Target: ketohydroxyglutarate aldolase from Actinophytocola (possibly a single domain), with sequence MAEEQVVISVADDRFGDMAAVVEALRHAGLRVSEVLDSVGVLTGTVDGDALGSLSTVPGVAEVERSRVYQLPD

Starting nanobody, numbered sequentially along the chain: QWQLVESGGGLVQAGGSLRLSCTASGFTLDDFYLGWYRQTAGNEREWVAFITLSLLARYADSVKGRFTISRDNAKNTVYLQMNSLKPEDTAVYYCAAPVLSESRPGRWDYYWGQGTPVTVSS

Modelled complex:
Amino acid sequence: MAEEQVVISVADDRFGDMAAVVEALRHAGLRVSEVLDSVGVLTGTVDGDALGSLSTVPGVAEVERSRVYQLPD
Amino acid sequence: QWQLVESGGGLVQAGGSLRLSCTASGFTLDDFYLGWYRQTAGNEREWVAFITLSLLARYADSVKGRFTISRDNAKNTVYLQMNSLKPEDTAVYYCAAPVLSESRPGRWDYYWGQGTPVTVSS
Repeated sequence: MAEEQVVISVADDRFGDMAAVVEALRHAGLRVSEVLDSVGVLTGTVDGDALGSLSTVPGVAEVERSRVYQLPD
Repeated sequence: QWQLVESGGGLVQAGGSLRLSCTASGFTLDDFYLGWYRQTAGNEREWVAFITLSLLARYADSVKGRFTISRDNAKNTVYLQMNSLKPEDTAVYYCAAPVLSESRPGRWDYYWGQGTPVTVSS
């Protein structure tokens, strides 16, 4: 299965509970890379067959697949 | 090759407004998450605003209700509308195009602009 890169936005009312949302996402199959607490966004990778499960995690506002870029220079 | 160029900074009195623009060249912003950051001398860059591909906007607490981030993909430009400016908003403002890294999956790489200075006088 292809590995997918994702950006996940946490619901505004769950910012005080970021650790719980991150842990629930890990249990759903997310390999967490970066957590931007003040922004309410986190990034990571997930197997393509588990992608749909991420959007059902309580506290998740959006799950977006992101394109991968290599920046010039 | 790739450039992000900020504009719209300057000197403004407290209570005033400025609109910053950041235009990309060499690439299109269509598939990028976009952010604004600011920096004062001797300090690290502070996050100000962020906008997703679905136009979800997030703001630092210090600017909520006063600043608005937006994007115009047709003009390849991201904006920061700054209203009700305070002297503590004085900083060099940078736009950034954070991207997910090809070589380190799930990690952000940041492409930074050159910065535009903003001075808010009391």

All structures and binding outcomes here are computed predictions, with no measurements behind them.

For the p.Leu56Phe + p.Val99Ala + p.Glu102Ala mutant, we'd expect binding on par with the starting design's. The mutations enlarge a hydrophobic CDR2 side chain and trim two in CDR3. Neither design docks reliably, and the start remains the running best.

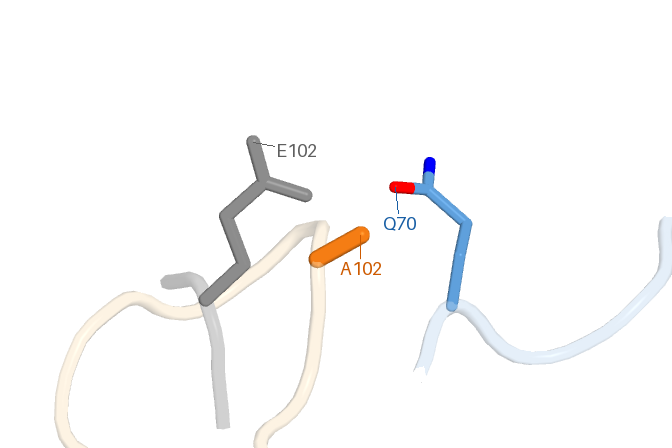
Binder p.Glu102Ala with target Gln70, the old binder overlaid on the new pose (old side chain gray, new orange, target blue). The close-ups each come from a single predicted structure, whose polar contacts are dashed; the text counts only contacts that most of the models share.

With p.Tyr33Lys + p.Arg58Trp, predicted binding weakens. CDR1 trades a ring for a positive charge and CDR2 does the reverse. There is no dependable pose to explain the drop, and both mutations are discarded.

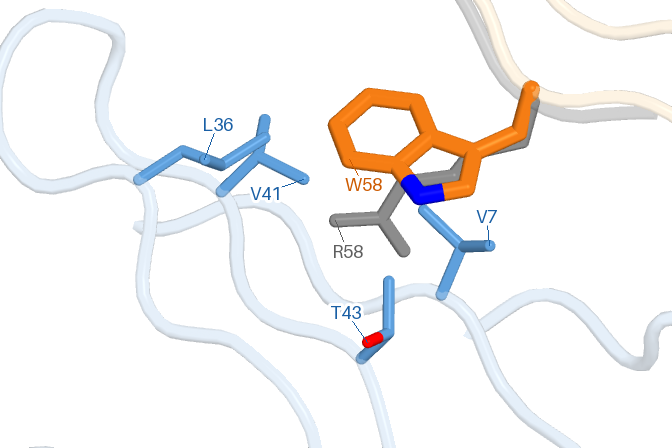
Binder p.Arg58Trp with target Val7, Leu36, Val41 and Thr43, the old binder overlaid on the new pose.

One would expect the p.Ser101Pro + p.Glu102Ala + p.Trp108Phe mutant to bind about as tightly as the running best. Contacts can now be traced: binder Phe108 rests on target Val7, Leu36 and Thr43, its backbone hydrogen-bonded to Glu34, while binder Pro101 and Ala102 only graze the surface. None is carried forward.

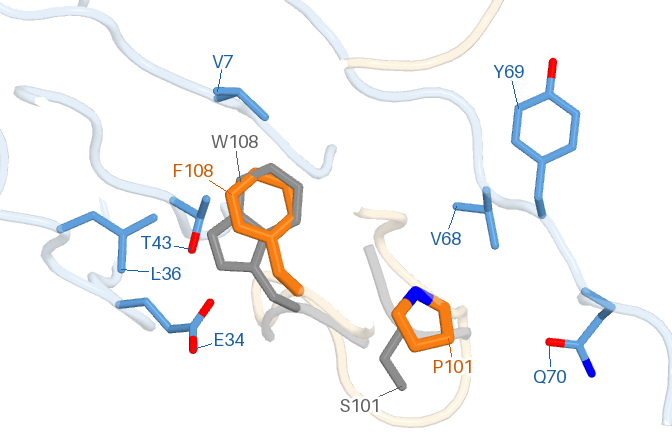
Binder p.Trp108Phe + p.Ser101Pro with target Val7, Glu34, Leu36, Thr43 and Val68.

For p.Leu56Arg + p.Arg107Tyr + p.Trp108Phe, we'd expect stronger binding than the running best's. Where the start had no settled pose, binder Arg56 lies against target Glu62, Tyr107 against target Ser33 and Glu34, and Phe108 against target Val7, Glu34 and Thr43. A positive charge beside an acid and flat rings over strands plausibly suit this surface, though no single mutation can be credited. This becomes the running best.

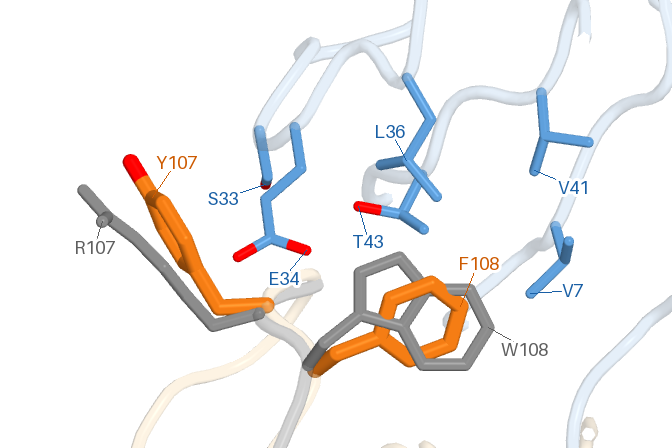
Binder p.Trp108Phe + p.Arg107Tyr with target Val7, Ser33, Glu34, Leu36 and Thr43.

With p.Arg56Tyr + p.Glu102Leu + p.Tyr110Lys, predicted binding weakens sharply. Binder Arg56 had met target Glu62, Glu102 had touched target Val68, and Tyr110 had hydrogen-bonded to target Glu34. The mutant cannot be placed reliably and is dropped; changing the partners of both target acids may contribute.

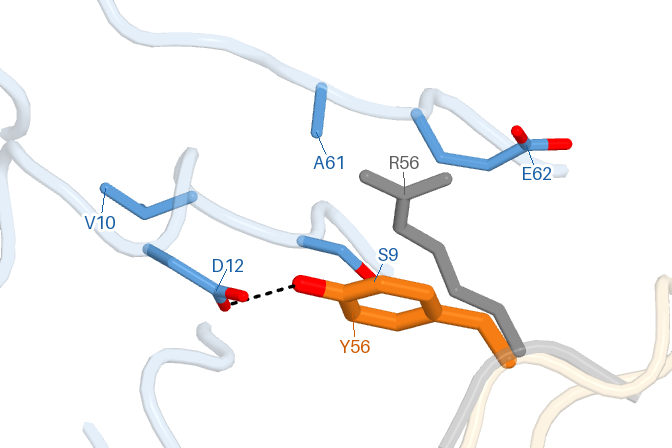
Binder p.Arg56Tyr with target Ser9, Asp12, Ala61 and Glu62.

One would expect p.Phe50Leu + p.Leu100Trp to bind about as tightly as the running best, which stays. Binder Phe50 covered target Leu36, Val39 and Val41, whereas leucine only brushes the valines. Binder Trp100 adds contact with target Val6 and Thr43 and a hydrogen bond to the Ser66 backbone. Gains in CDR3 may offset losses in CDR2.

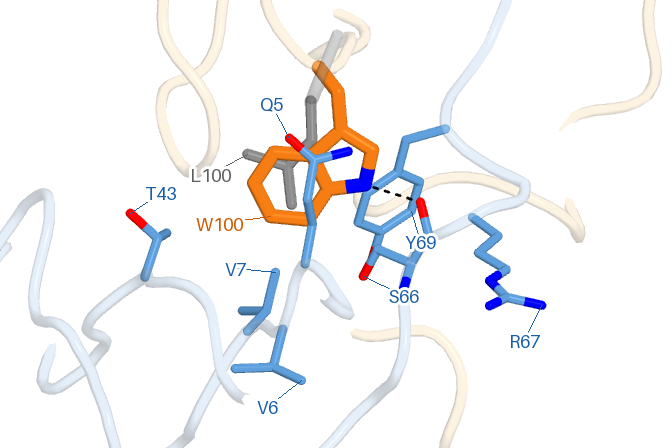
Binder p.Leu100Trp with target Gln5, Val6, Val7, Thr43 and Ser66.

For p.Tyr110Asn + p.Tyr111Met, we'd expect weaker binding than the running best's. These CDR3 tyrosines respectively hydrogen-bonded to target Glu34 and leaned on target Leu71. The replacements may lack their reach or flat surface, but the pose is uncertain. Both tyrosines stay.

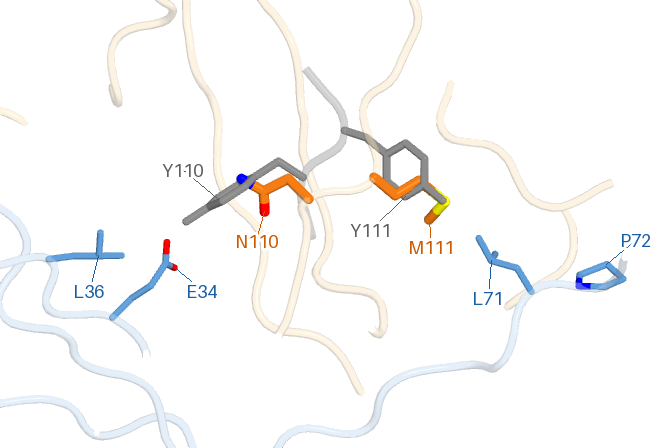
Binder p.Tyr111Met + p.Tyr110Asn with target Glu34, Leu36, Leu71 and Pro72.

With p.Glu102Asp + p.Arg104Lys, predicted binding holds steady. Binder residue 102 exchanges contact with target Val68 for a hydrogen bond to target Gln5, and residue 104 loses its faint touch on that glutamine. Both CDR3 mutations preserve charge, which may explain the indifference; neither is kept.

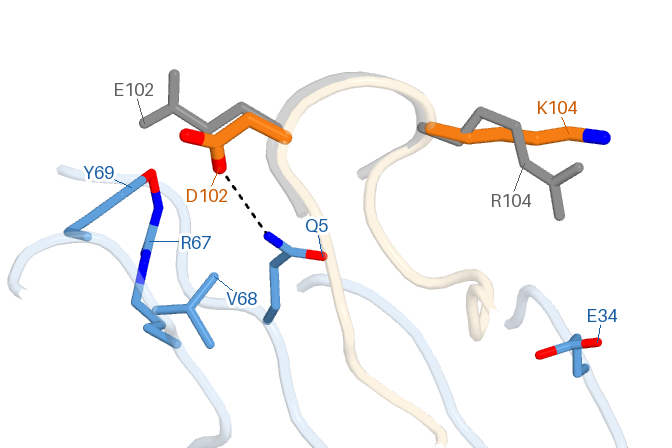
Binder p.Glu102Asp + p.Arg104Lys with target Gln5, Glu34 and Val68.

One would expect p.Arg56Leu + p.Phe108Met + p.Asp109Glu to bind more weakly than the running best. The binder loses its charge beside target Glu62 and its ring over target Val7 and Thr43, and lengthens the acid next to target Leu71. Any of these could matter, since no trustworthy pose emerges. The mutant is set aside.

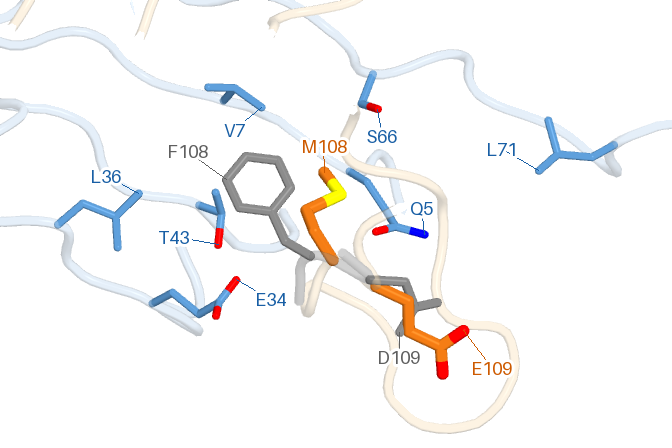
Binder p.Phe108Met + p.Asp109Glu with target Val7, Glu34, Thr43 and Leu71.

For p.Phe50Tyr + p.Arg58His, we'd expect binding to fall below the running best's. Binder Arg58 had formed a salt bridge with target Asp12, hydrogen-bonded to the Val10 backbone and lain along Phe15 and Val39. Histidine is shorter and mostly neutral, while binder Tyr50 would bring a hydroxyl to a hydrophobic patch. Either could be costly, although the docking is unresolved; neither is retained.

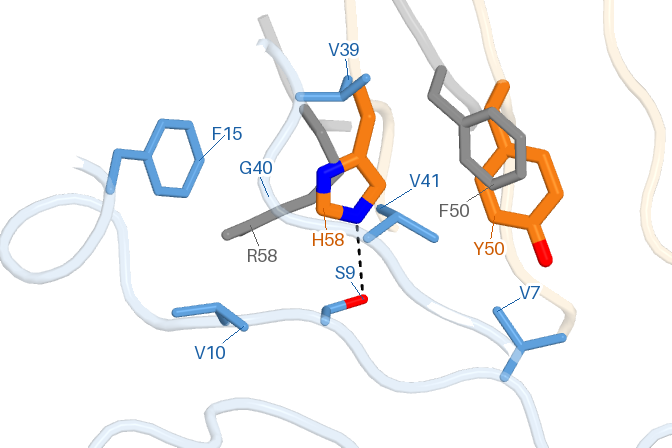
Binder p.Arg58His + p.Phe50Tyr with target Val10, Phe15, Val39 and Val41.

With p.Phe32Ser + p.Tyr33Arg + p.Leu100Asn, modelled binding weakens. Binder Phe32 had no lasting contact, but Tyr33 and Leu100 both covered target Val7, and the tyrosine hydrogen-bonded to target Glu64. Charged or polar replacements probably suit that valine poorly. The mutant has no reliable pose and is dropped.

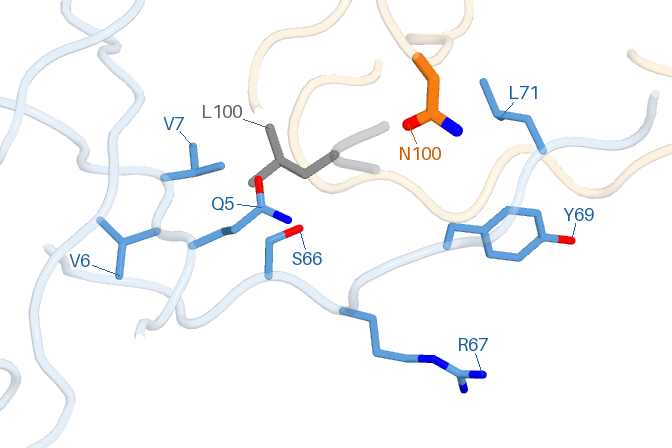
Binder p.Leu100Asn with target Gln5, Val7 and Ser66, the mutant overlaid on the earlier design's pose.

One would expect p.Glu102Arg + p.Gly106Pro to bind less tightly than the running best. Binder Glu102 touched target Val68, while the Gly106 backbone hydrogen-bonded to target Gln5, Ser33 and Thr43. Proline lacks an amide hydrogen and restricts the backbone, so it may disrupt this close approach, though the arginine could also contribute. The pose becomes uncertain and neither mutation is kept.

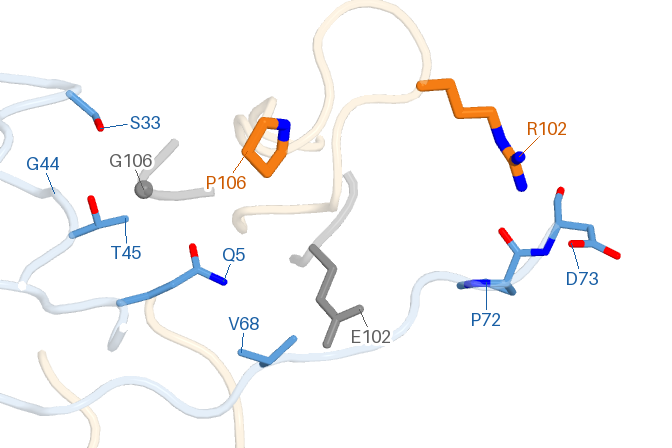
Binder p.Gly106Pro + p.Glu102Arg with target Gln5, Ser33, Gly44 and Val68, the mutant overlaid on the earlier design's pose.

For p.Thr52Asn + p.Val99Ala, we'd expect binding to exceed the running best's. In CDR2, Thr52 merely skimmed target Ser9, Glu62 and Glu64, whereas asparagine hydrogen-bonds to each. Binder residue 99 gives up target Tyr69, and binder Phe27 and Phe32 gain target Leu71. The amide's longer polar reach is a plausible cause, but it is not tested alone. Both mutations enter the running best.

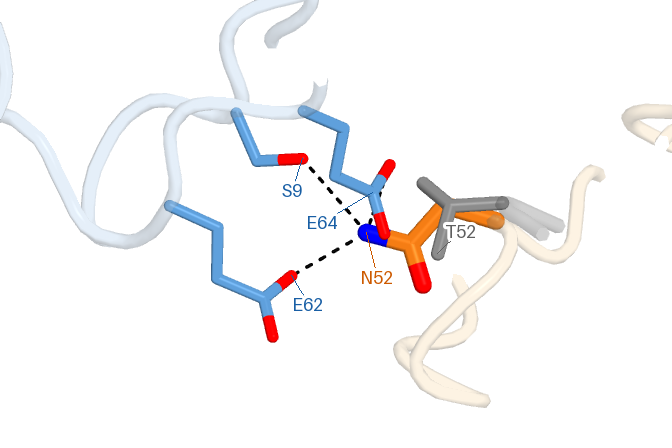
Binder p.Thr52Asn with target Ser9, Glu62 and Glu64.

With p.Ser101Asn + p.Tyr107His + p.Tyr111Leu, predicted binding is essentially unchanged. Binder His107 covers target Ser33 and Glu34 as tyrosine did, suggesting that another ring can serve. Binder residue 101 loses its backbone hydrogen bond to target Gln5, and Leu111 scarcely reaches target Leu71, without evident net cost. The running best stands.

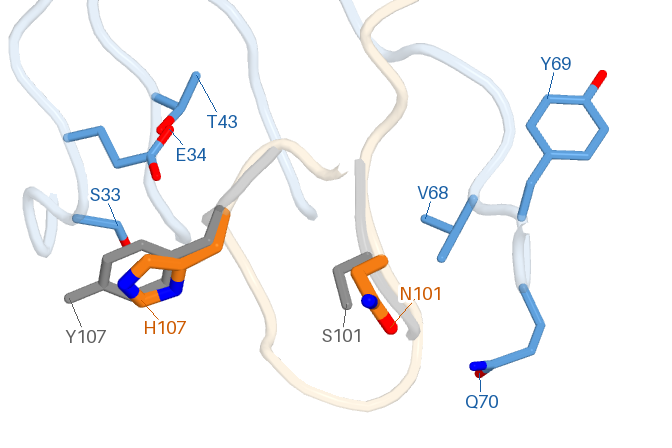
Binder p.Tyr107His + p.Ser101Asn with target Ser33, Glu34, Val68 and Tyr69.

One would expect p.Arg56Leu + p.Phe108Trp to bind far more weakly than the running best. Binder Arg56's salt bridge to target Glu62 disappears, leaving leucine just grazing target Ser9. Binder Trp108 still covers target Val7 and Thr43, but no longer Leu36. Lost charge pairing and a bulkier ring may both contribute, and these reversions are rejected.

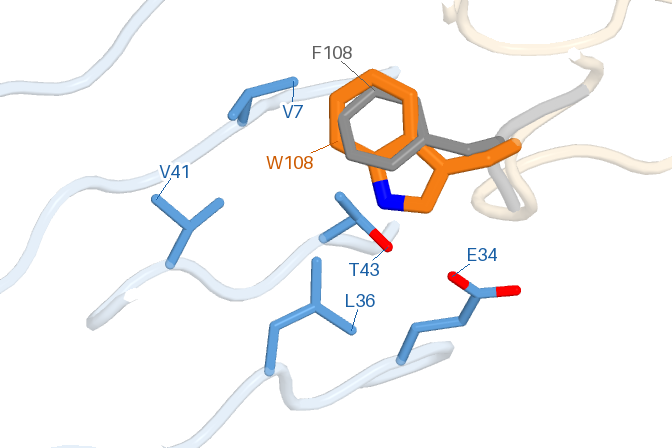
Binder p.Phe108Trp with target Val7, Glu34, Leu36, Val41 and Thr43.

For p.Leu100Pro + p.Asp109Tyr, we'd expect much weaker binding than the running best's. Binder Leu100 had nestled among target Gln5, Val6, Val7, Thr43 and Ser66, while Asp109 had no persistent partner. The mutant does not dock convincingly, so contacts cannot establish the cause. It is not carried forward.

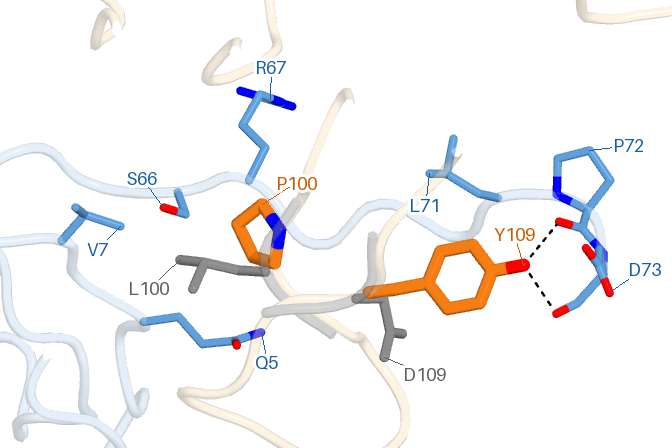
Binder p.Leu100Pro + p.Asp109Tyr with target Gln5, Val7, Ser66 and Leu71.

With p.Asp31Met + p.Arg58Gln + p.Pro105His, computed binding weakens. Binder Gln58 keeps hydrogen bonds to the target backbone at Val39 and Gly40, but loses the one at Val10 and the Asp12 salt bridge. Binder Met31 forfeits hydrogen bonds to target Ser66 and Tyr69, and His105 bonds to target Glu3 instead of Ser33. The lost polar links probably outweigh the new contacts, and the mutant is dropped.

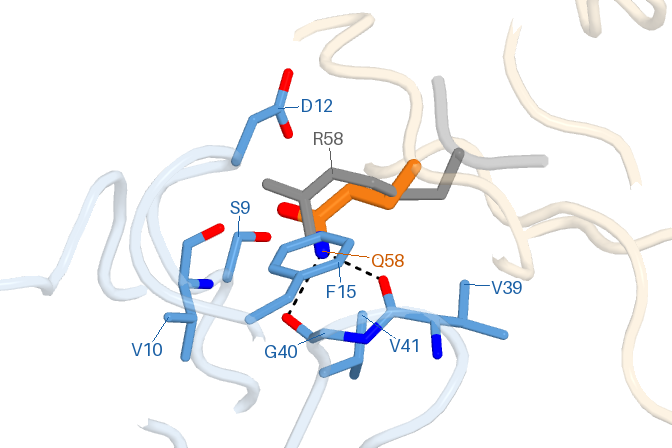
Binder p.Arg58Gln with target Val10, Asp12, Phe15, Val39 and Gly40.

One would expect p.Pro98Met + p.Leu100Pro + p.Glu102Gly to bind more tightly than the running best. The mutated residues' contacts do not explain this: binder Met98, like the proline before it, has no stable partner, Pro100 meets only target Ser66 and Arg67, and Gly102 hardly reaches target Val68. Since Pro100 also appeared in a much poorer mutant, its effect may depend on how neighbouring residues shape CDR3. All three mutations are adopted.

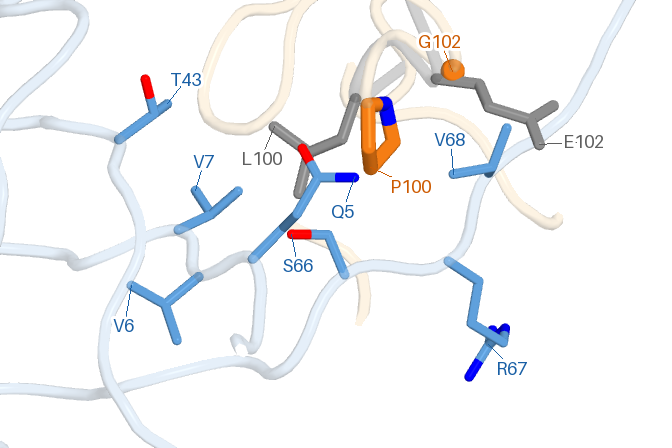
Binder p.Leu100Pro + p.Glu102Gly with target Gln5, Val7, Ser66, Arg67 and Val68.

For p.Tyr33Phe + p.Asp109Tyr, we'd expect stronger binding than the running best's. Binder Phe33 stays against target Val7 and Glu64 while giving up the hydrogen bond to the latter. Binder Tyr109 reaches target Leu71, where aspartate had no steady contact. Added hydrophobic contact may help, though Tyr109's earlier appearance in a much poorer mutant suggests that context matters. Both mutations are kept.

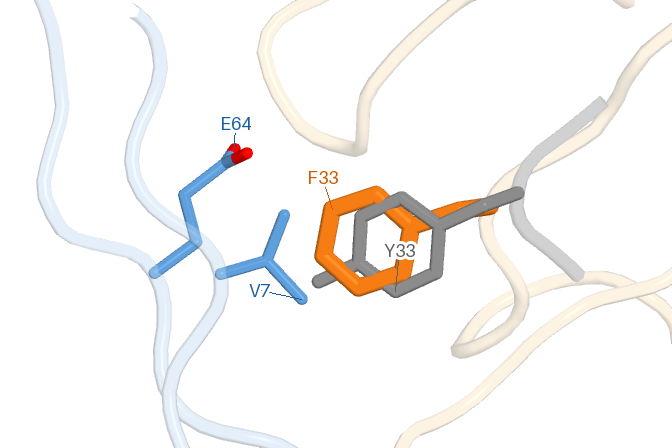
Binder p.Tyr33Phe with target Val7 and Glu64.

This last mutant is the overall best, with a confidently modelled interface and far better predicted binding than the start: QWQLVESGGGLVQAGGSLRLSCTASGFTLDDFFLGWYRQTAGNEREWVAFINLSLRARYADSVKGRFTISRDNAKNTVYLQMNSLKPEDTAVYYCAAMAPSGSRPGYFYYYWGQGTPVTVSS

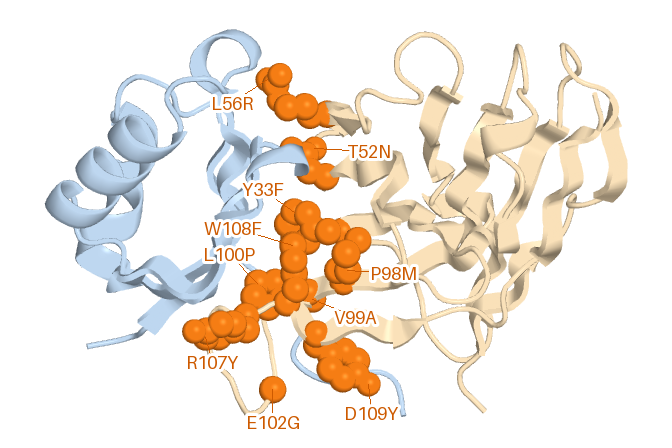
The final complex, with the target pale blue, the binder pale orange and side chains that differ from the start as orange spheres.

The predictions favor a binder that meets the target's acids with CDR2: arginine at 58 for target Asp12 and nearby backbone, arginine at 56 for target Glu62, and asparagine at 52 for target Ser9, Glu62 and Glu64. They favor rings over the hydrophobic surface, with binder Phe33 and Phe108 on target Val7, Phe50 on target Val39 and Val41, and Tyr109 and Tyr111 on target Leu71 and Pro72. Within CDR3, they also favor a ring at 107 over target Ser33 and Glu34, and glycine at 106, whose backbone bonds to the target's strands. Binder positions 101 and 102 appear permissive, while proline at 100 is favored only alongside Met98 and Gly102 among the combinations tried.

The changes to avoid, by the same predictions, are replacing either CDR2 arginine, placing a positive charge at 33 or proline at 106, and giving up Phe108 or Tyr110. Every mutant combines several mutations, so each of these preferences remains an inference.